# Mutating a nanobody against the UPF0251 protein Ana3638_07115

The target was the bacterial UPF0251 protein Ana3638_07115, possibly one domain of it. Its binding site combined strand residues with neighbouring loops.

Target sequence: MPRSAKCRKVCAEFDHKVFTPEDNRLGYIVLSVDELEALRLCDLEDLEQEDAAKKMGISRGTFQRILYSGRHKTVEALCDGKGILVQGGNYEITERDCHCDFGCKRCKKQP

Starting nanobody (VHH): QVQLQESGGGLVQAGGSLRLSCAASGNSVEDLNMGWYRQAPGKEREFVAAILKDGDTAYADSVKGRFTISRDNAKNTVYLQMNSLKPEDTAVYYCASLVDNYWGQGTQVTVSS

Modelled complex:
């Protein structure tokens, strides 16, 4: 059993939380905020995993587990035609290490 | 299992307001990601609004600014406040649990011109 997960640093405000499938079926996949941040840093911003892990304040090993979980969930939703909810995860909003929106206090996460 | 019961539908004139209620049993609404969908005659069911476990909300573009989703954890009930109603809002409105895949039975809203 792994240790209690470190609080992951997220420097984006994800305003769009509900992605509804074309046929409006239920059974949404829950993509956590730290999973989405890992995807953003690595797969949208094209950072190397080591550098993305540093931005999130976690080890590369922890980052990879979060990234792979996020990738799996995203592809599952796309392949199965399921919606996505962005919620949860173990994270805190940071203003320092990237260009985040001011007013990020609305994107807070508690253990 | 979760059971959902909608109420508050009816006939209302265009420009009017109506509040729908969705009473839940079998689980606390604060632990659910809840939403409203609607289905007009001859059309597919469409997303209207959601309130997530953490309290965040989302709305379809067609209802933004006119509809408000909320919940009352003490009454274990989710609400949809519908203002500035239009004839195109006429539909059967369904309460749903998004992740757990439960539907209510629906309540009819009819907006006359």
């Amino acid at each position: 059993m792994p240790r209690s997960a470190k609080c992951r640093k997220v420097c984006a405000e994800f305003d769009h939380k509900v992605f509804t499938p074309e046929d409006n079926r239920l059974g949404y996949i829950v993509l956590s905020v730290d999973e989405l941040e890992a995807l953003r840093l690595c797969d949208l911003e094209d950072l190397e995993q080591e550098d993305a892990a540093k931005k999130m304040g976690i080890s590369r090993g922890t980052f990879q587990r979060i990234l792979y979980s996020g990738r799996h969930k995203t592809v599952e939703a796309l392949c199965d035609g399921k919606g996505i909810l962005v919620q949860g995860g173990n994270y805190e909003i940071t203003e320092r290490d990237c260009h985040c929106d001011f007013g990020c206090k609305r994107c807070k996460k508690q253990p | 299992q979760v059971q959902l019961q909608e109420s508050g539908g009816g006939l209302v004139q265009a420009g009017g307001s109506l509040r729908l209620s969705c009473a839940a049993s079998g689980n606390s609404v604060e632990d659910l990601n809840m939403g409203w969908y609607r289905q007009a005659p001859g059309k597919e069911r469409e997303f209207v609004a959601a309130i997530l476990k953490d309290g965040d909300t989302a709305y379809a573009d067609s209802v933004k600014g006119r509809f408000t989703i909320s919940r009352d954890n003490a009454k274990n009930t989710v609400y949809l406040q519908m203002n500035s109603l239009k004839p195109e809002d006429t539909a059967v409105y369904y309460c749903a649990s998004l992740v757990d895949n439960y539907w209510g039975q629906g309540t009819q809203v009819t907006v006359s011109s």

Numbering runs sequentially along each chain, with no antibody scheme. All structures and binding outcomes here were computed rather than measured.

The target offered hydrophobic side chains at Val18, Leu26, Tyr28 and Leu85, with polar Lys17, Asn24 and Gln87 alongside. The nanobody used all three CDRs, plus framework residues Tyr37, Arg45, Phe47 and Trp103. Each trial was built on, and compared with, the best design so far, called the reference.

## Trial 1: D56S

The binder's Asp56, in CDR2, formed a salt bridge with target Lys17. With serine there, predicted binding was greatly reduced, and the complex could not be modelled reliably. Losing the charge pair may have mattered in this particular background. The starting design remained the reference.

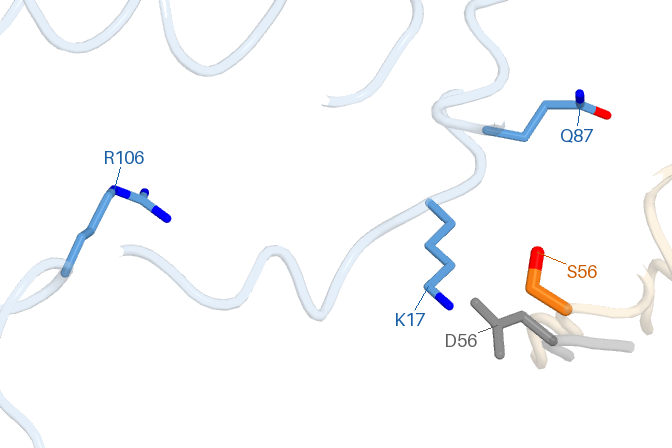
D56S near target Lys17, Gln87 and Arg106, with the old side chain gray, the new one orange and target residues blue. Here and below, any dashes link polar atoms that lie close in one sampled model; the text follows the consensus of the predictions, so the two can differ.

## Trial 2: N101S

In CDR3, Asn101 rested against target Leu26. The serine variant outperformed the reference in silico and replaced it. Ser101 kept that contact and added a hydrogen bond to the backbone of target Gly27, although binder Leu52 lost its packing on target Val18. The short side chain probably put a hydroxyl at just the right distance from the backbone.

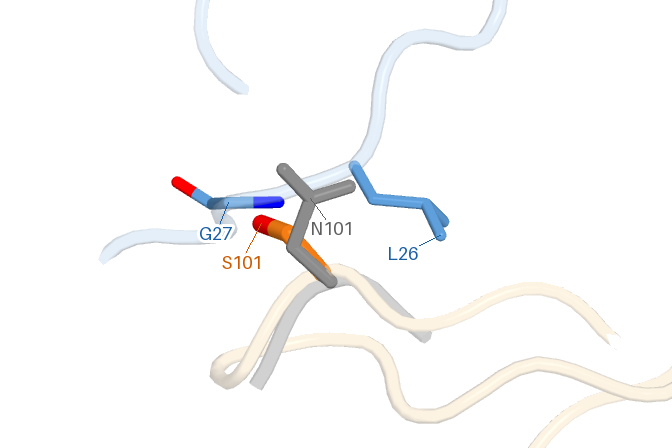
N101S beside target Leu26 and Gly27.

## Trial 3: L52I and L98F

Leu52 in CDR2 lay against target Leu85 and Gln87. Leu98 in CDR3 packed on target Tyr28 and Leu85, while its backbone hydrogen-bonded to those of Gly27 and Tyr28. The pair scored far below the reference, with no dependable pose. Both replacements were hydrophobic, so shape was the likelier problem, whether isoleucine's early branch or phenylalanine's rigid ring.

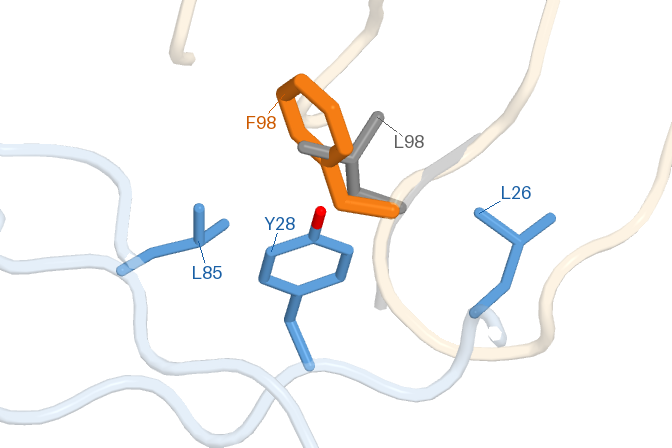
L98F overlaid on the earlier pose, with target Leu26, Tyr28 and Leu85.

## Trial 4: S28P and L98M

The binder's Ser28, in CDR1, had no lasting target contact, whereas Leu98 sat on target Tyr28 and Leu85. Predicted binding improved, and both mutations were carried forward. Met98 preserved the packing and backbone hydrogen bonds, and Pro28 stayed off the target. Flexible methionine may have fitted better, or proline may have stiffened CDR1, but the contacts could not distinguish these explanations.

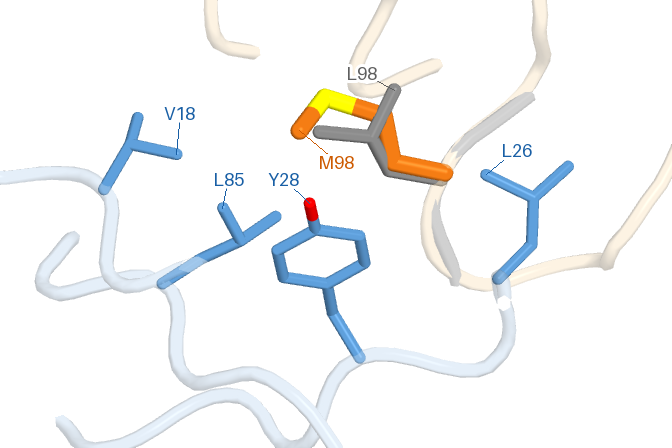
L98M among target Val18, Leu26, Tyr28 and Leu85.

## Trial 5: D56S and S101Y

This trial changed Asp56, the partner of target Lys17, and Ser101, which touched target Leu26 and bonded to Gly27. The result was a large predicted loss and no trustworthy pose. Tyrosine could hardly have placed its hydroxyl where serine did, though the missing salt bridge may also have contributed.

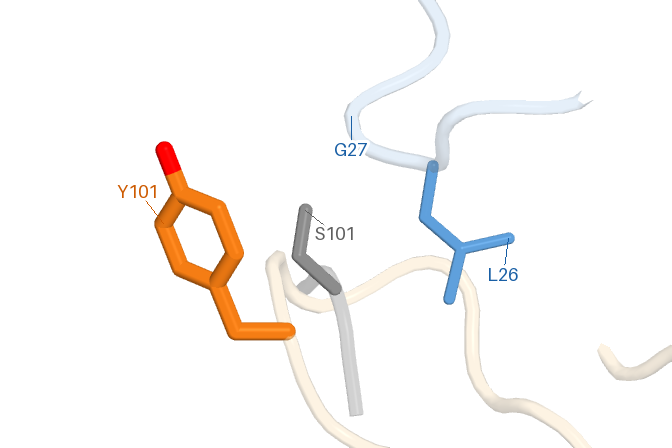
S101Y superimposed on the earlier pose, near target Leu26 and Gly27.

## Trial 6: A50D and A96V

Ala50 in CDR2 only grazed target Val18, and Ala96 in CDR3 packed against target Leu26. The variant underperformed badly in silico, leaving its placement uncertain. Aspartate beside a hydrophobic patch may have been costly to bury, and valine may have crowded Leu26.

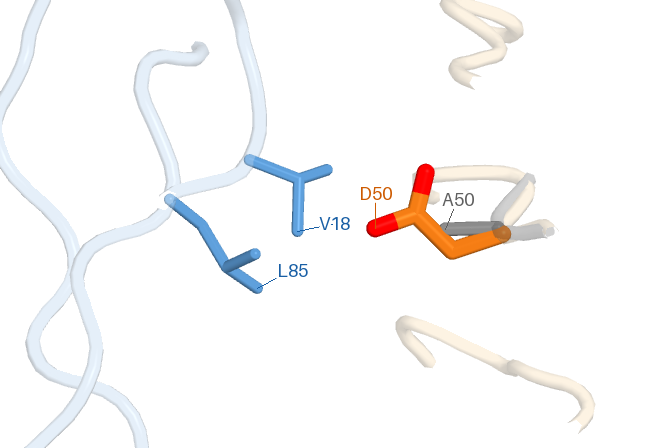
A50D placed on the earlier pose, with target Val18 and Leu85.

## Trial 7: N33D and S101N

Asn33 in CDR1 contacted target Leu85, and Ser101, bonded to target Gly27, was returned to its original asparagine. Together these were predicted to weaken binding sharply. Asp33 kept the Leu85 contact and hydrogen-bonded to Gln87. Asn101 packed on Leu26 and Gly27 without serine's hydrogen bond, and binder Phe47 lost its backbone bond to target Asn24. Those losses plausibly outweighed the new bond.

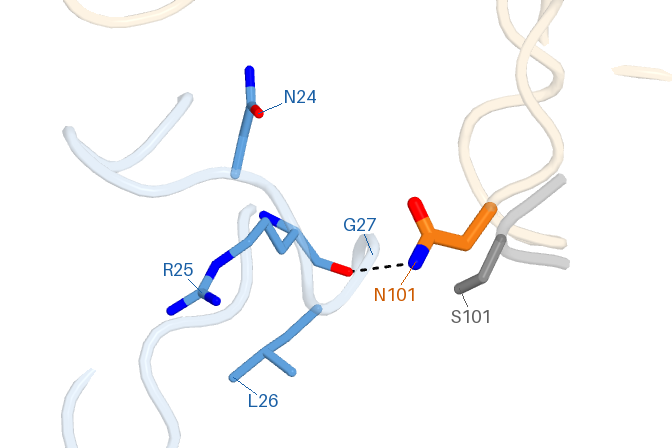
S101N alongside target Asn24, Arg25, Leu26 and Gly27.

## Trial 8: S97A and S101H

In CDR3, Ser97 brushed target Leu26, while Ser101 supplied the bond to Gly27. This combination scored well below the reference. Ala97 remained marginal, and His101 lay against Leu26 and Gly27 without the hydrogen bond. Packing alone seemed a poor substitute, although S97A was not tested separately.

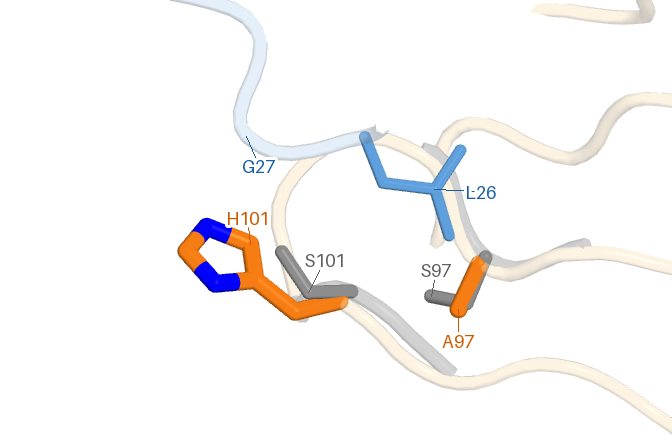
S101H and S97A with target Leu26 and Gly27.

## Trial 9: L52Y and D54F

Leu52 packed on target Leu85 and Gln87, and its CDR2 neighbour Asp54 lightly touched Gln87 and Gly88. Predicted binding fell steeply, and no convincing pose emerged. Two aromatic rings may have been too bulky for this short loop against the target.

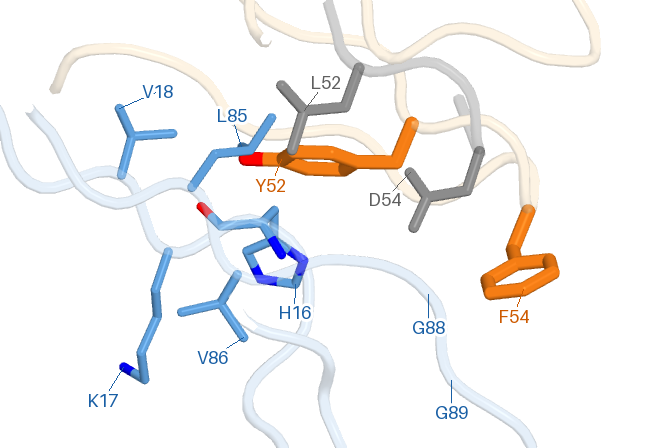
L52Y and D54F near target Lys17, Val18, Leu85 and Gly88.

## Trial 10: N33H and L52W

The binder's Asn33 and Leu52 both leaned on target Leu85, with Leu52 also reaching Gln87. Enlarging both brought a large predicted loss and an unresolved binding mode. The rings may have competed for space over the same leucine.

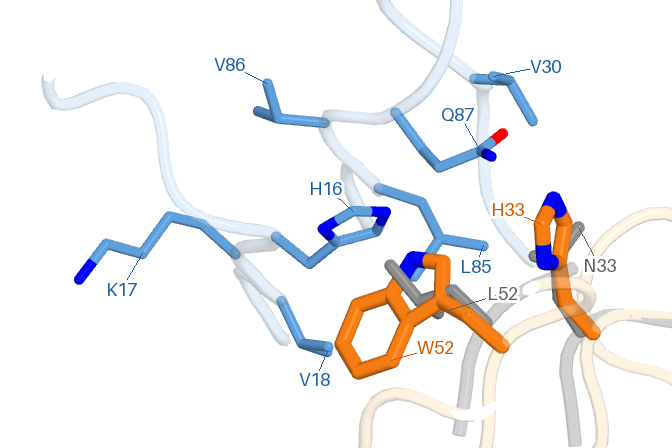
L52W and N33H around target Val18, Val30, Leu85 and Gln87.

## Trial 11: D56S and S97D

Asp56 still paired with target Lys17, and Ser97 sat at the edge of target Leu26. This variant scored above the reference and took its place. Ser56 only skimmed Lys17 and Gln87, and Asp97 stayed peripheral, but binder Asp54 gained packing and a backbone hydrogen bond with target Gln87.

CDR2 may have settled into a position that compensated for the salt bridge. Since D56S alone had brought a large predicted loss in the starting design, its effect apparently depended on S97D or the mutations retained earlier.

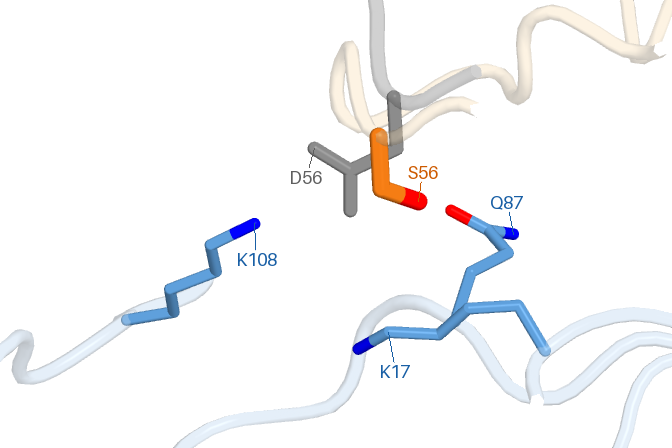
D56S with target Lys17, Gln87 and Lys108.

## Trial 12: M98E and S101G

Met98 covered target Tyr28 and Leu85, and Ser101 bonded to Gly27. Predicted binding was heavily reduced, with no credible pose. Glutamate put a charge into a hydrophobic contact and glycine removed the hydroxyl, so either could have loosened CDR3.

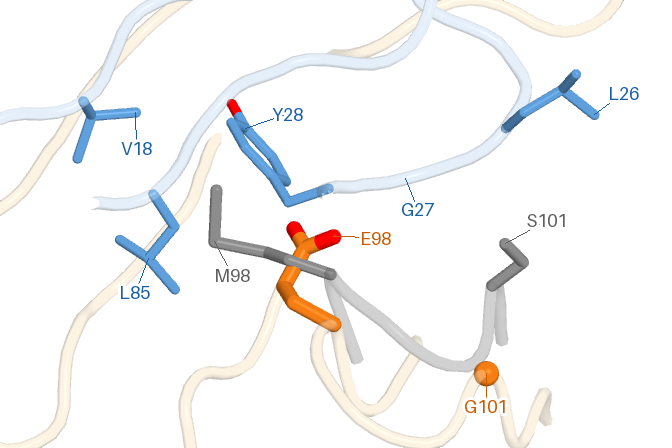
M98E and S101G with target Val18, Leu26, Gly27, Tyr28 and Leu85.

## Trial 13: A58W and S101T

Ala58 in CDR2 rested on target Val18, while Ser101 met Leu26 and Gly27. The variant underperformed by a wide margin in silico, and its pose shifted. Trp58 packed on Lys17 and Val18, but Thr101 scarcely reached Gly27.

Binder Tyr37 traded its Leu26 contact and Tyr28 hydrogen bond for packing on Tyr28, and binder Arg45 lost its bond to Asn24. Asn33 gained a bond to target Gln87, but binder Glu44 approached the like-charged target Asp23. Tryptophan's bulk or threonine's extra methyl may have displaced the framework.

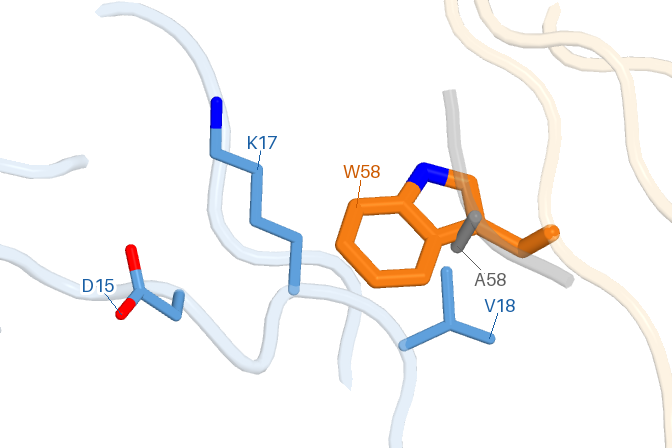
A58W next to target Asp15, Lys17 and Val18.

## Trial 14: N33D and S101W

Asn33 touched target Leu85, and Ser101 tucked against Leu26 and Gly27. Replacing them was predicted to weaken binding greatly, and the pose was unreliable. Asp33 had allowed a pose in trial 7, so the oversized tryptophan was the stronger suspect.

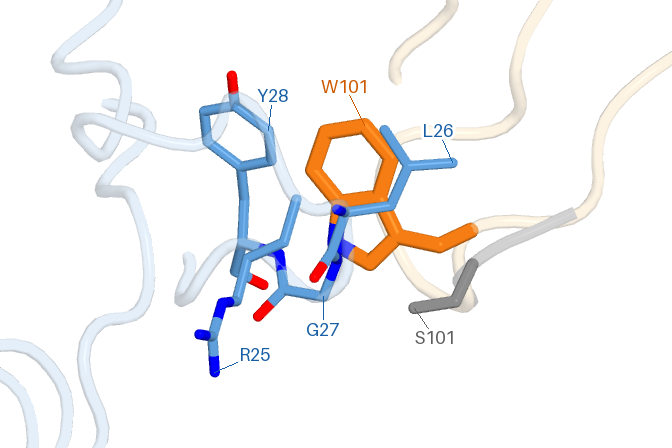
S101W overlaid on the earlier pose, beside target Arg25, Leu26, Gly27 and Tyr28.

## Trial 15: L52K and A58W

Leu52 covered target Leu85 and Gln87, and Ala58 met Val18. The double mutant scored far lower and could not be placed with confidence. Lysine brought a charge to a largely hydrophobic contact, and tryptophan may have added crowding.

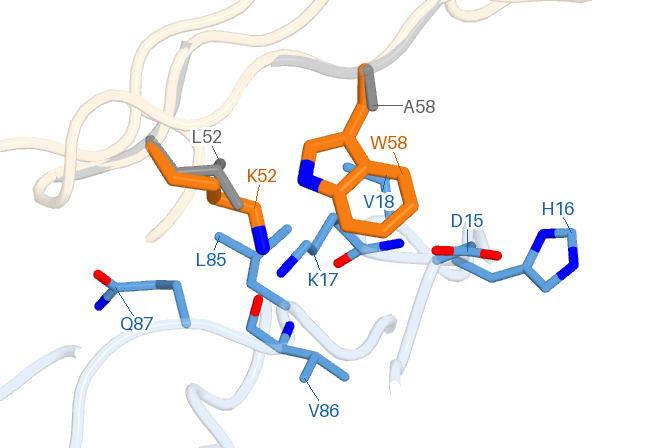
L52K and A58W near target Lys17, Val18, Leu85 and Gln87.

## Trial 16: L52R

Only Leu52, the contact with target Leu85 and Gln87, was changed. Arginine produced a large predicted loss and no reliable pose. This isolated position 52 as sensitive, probably because a long, charged side chain could not reproduce leucine's compact fit.

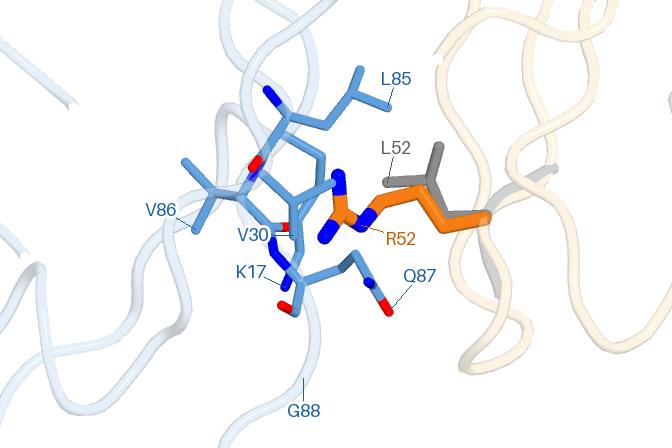
L52R laid onto the earlier pose, with target Lys17, Val30, Leu85 and Gln87.

## Trial 17: N33T and Y102L

Asn33 packed on target Leu85, while Tyr102 in CDR3 made glancing contact with Leu26. Predicted binding was much reduced. Thr33 held Leu85 and bonded to Gln87, but Leu102 had no persistent contact. Binder Tyr37 lost Leu26, and Asp54 lost its packing and backbone bond with Gln87, so the new bond may have come at its neighbours' expense.

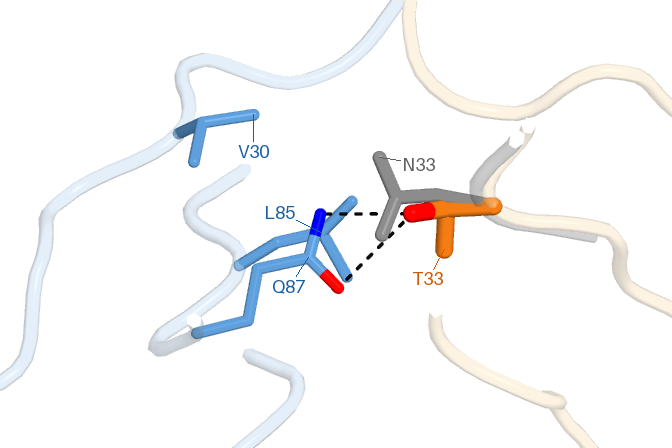
N33T beside target Val30, Leu85 and Gln87.

## Trial 18: L52F and A58V

Leu52 and Ala58 sat on target Leu85 and Val18, respectively. With larger hydrophobic residues at both, the design strongly underperformed in silico and lacked a dependable pose. The patch appeared to have little room for added bulk, though neither mutation was isolated.

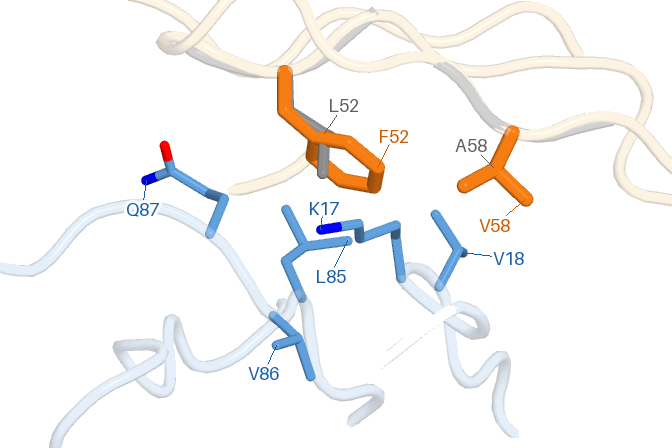
L52F and A58V near target Lys17, Val18, Leu85 and Gln87.

## Trial 19: N33I

Asn33, lying against target Leu85, became isoleucine. This single mutation scored far below the reference. Ile33 still packed on Leu85, but binder Leu52 lost that contact and picked up Lys17. Binder Lys53 gained packing on Gln87, while Asp54 lost its packing and backbone bond there. The branched side chain probably nudged CDR2 out of position.

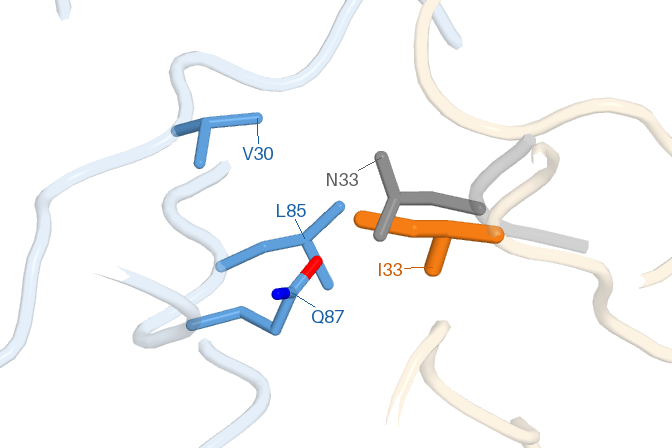
N33I with target Val30, Leu85 and Gln87.

## The best design and what the predictions favored

The trial 11 design, carrying S28P, D56S, S97D, L98M and N101S, was the best overall. It scored far above the start and had a confidently predicted interface.

Final sequence: QVQLQESGGGLVQAGGSLRLSCAASGNPVEDLNMGWYRQAPGKEREFVAAILKDGSTAYADSVKGRFTISRDNAKNTVYLQMNSLKPEDTAVYYCADMVDSYWGQGTQVTVSS

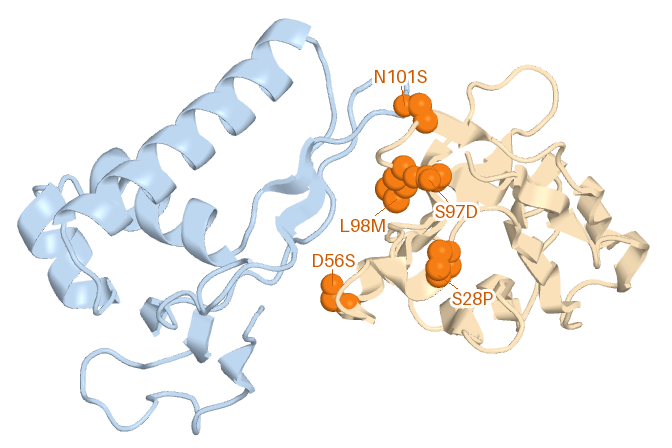
The whole complex, with the target pale blue, the binder pale orange and side chains that differ from the start as orange spheres.

The predictions favored a close fit along the target loop from Asn24 to Tyr28. Binder Ala96, Tyr37 and Trp103 packed on Leu26, Tyr37 hydrogen-bonded to Tyr28, and Arg45 and Phe47 made backbone bonds with Asn24. Position 98 suited a flexible hydrophobic residue that covered Tyr28 and Leu85 while keeping the backbone pairing. Position 101 favored serine, the only residue seen to hydrogen-bond from there to Gly27.

Around target Leu85 and Gln87, the models preferred binder Asn33 and Leu52, with Asp54 bonding to Gln87 and Gly88. Target Val18 was served by Phe47 and a small Ala58, and the Lys17 salt bridge was dispensable in the best design.

The predictions argued against extra bulk at binder positions 33, 52, 58 and 101, and against new charges on the hydrophobic contacts. Much of that evidence came from paired mutations, with only L52R and N33I directly isolating those two positions' sensitivity.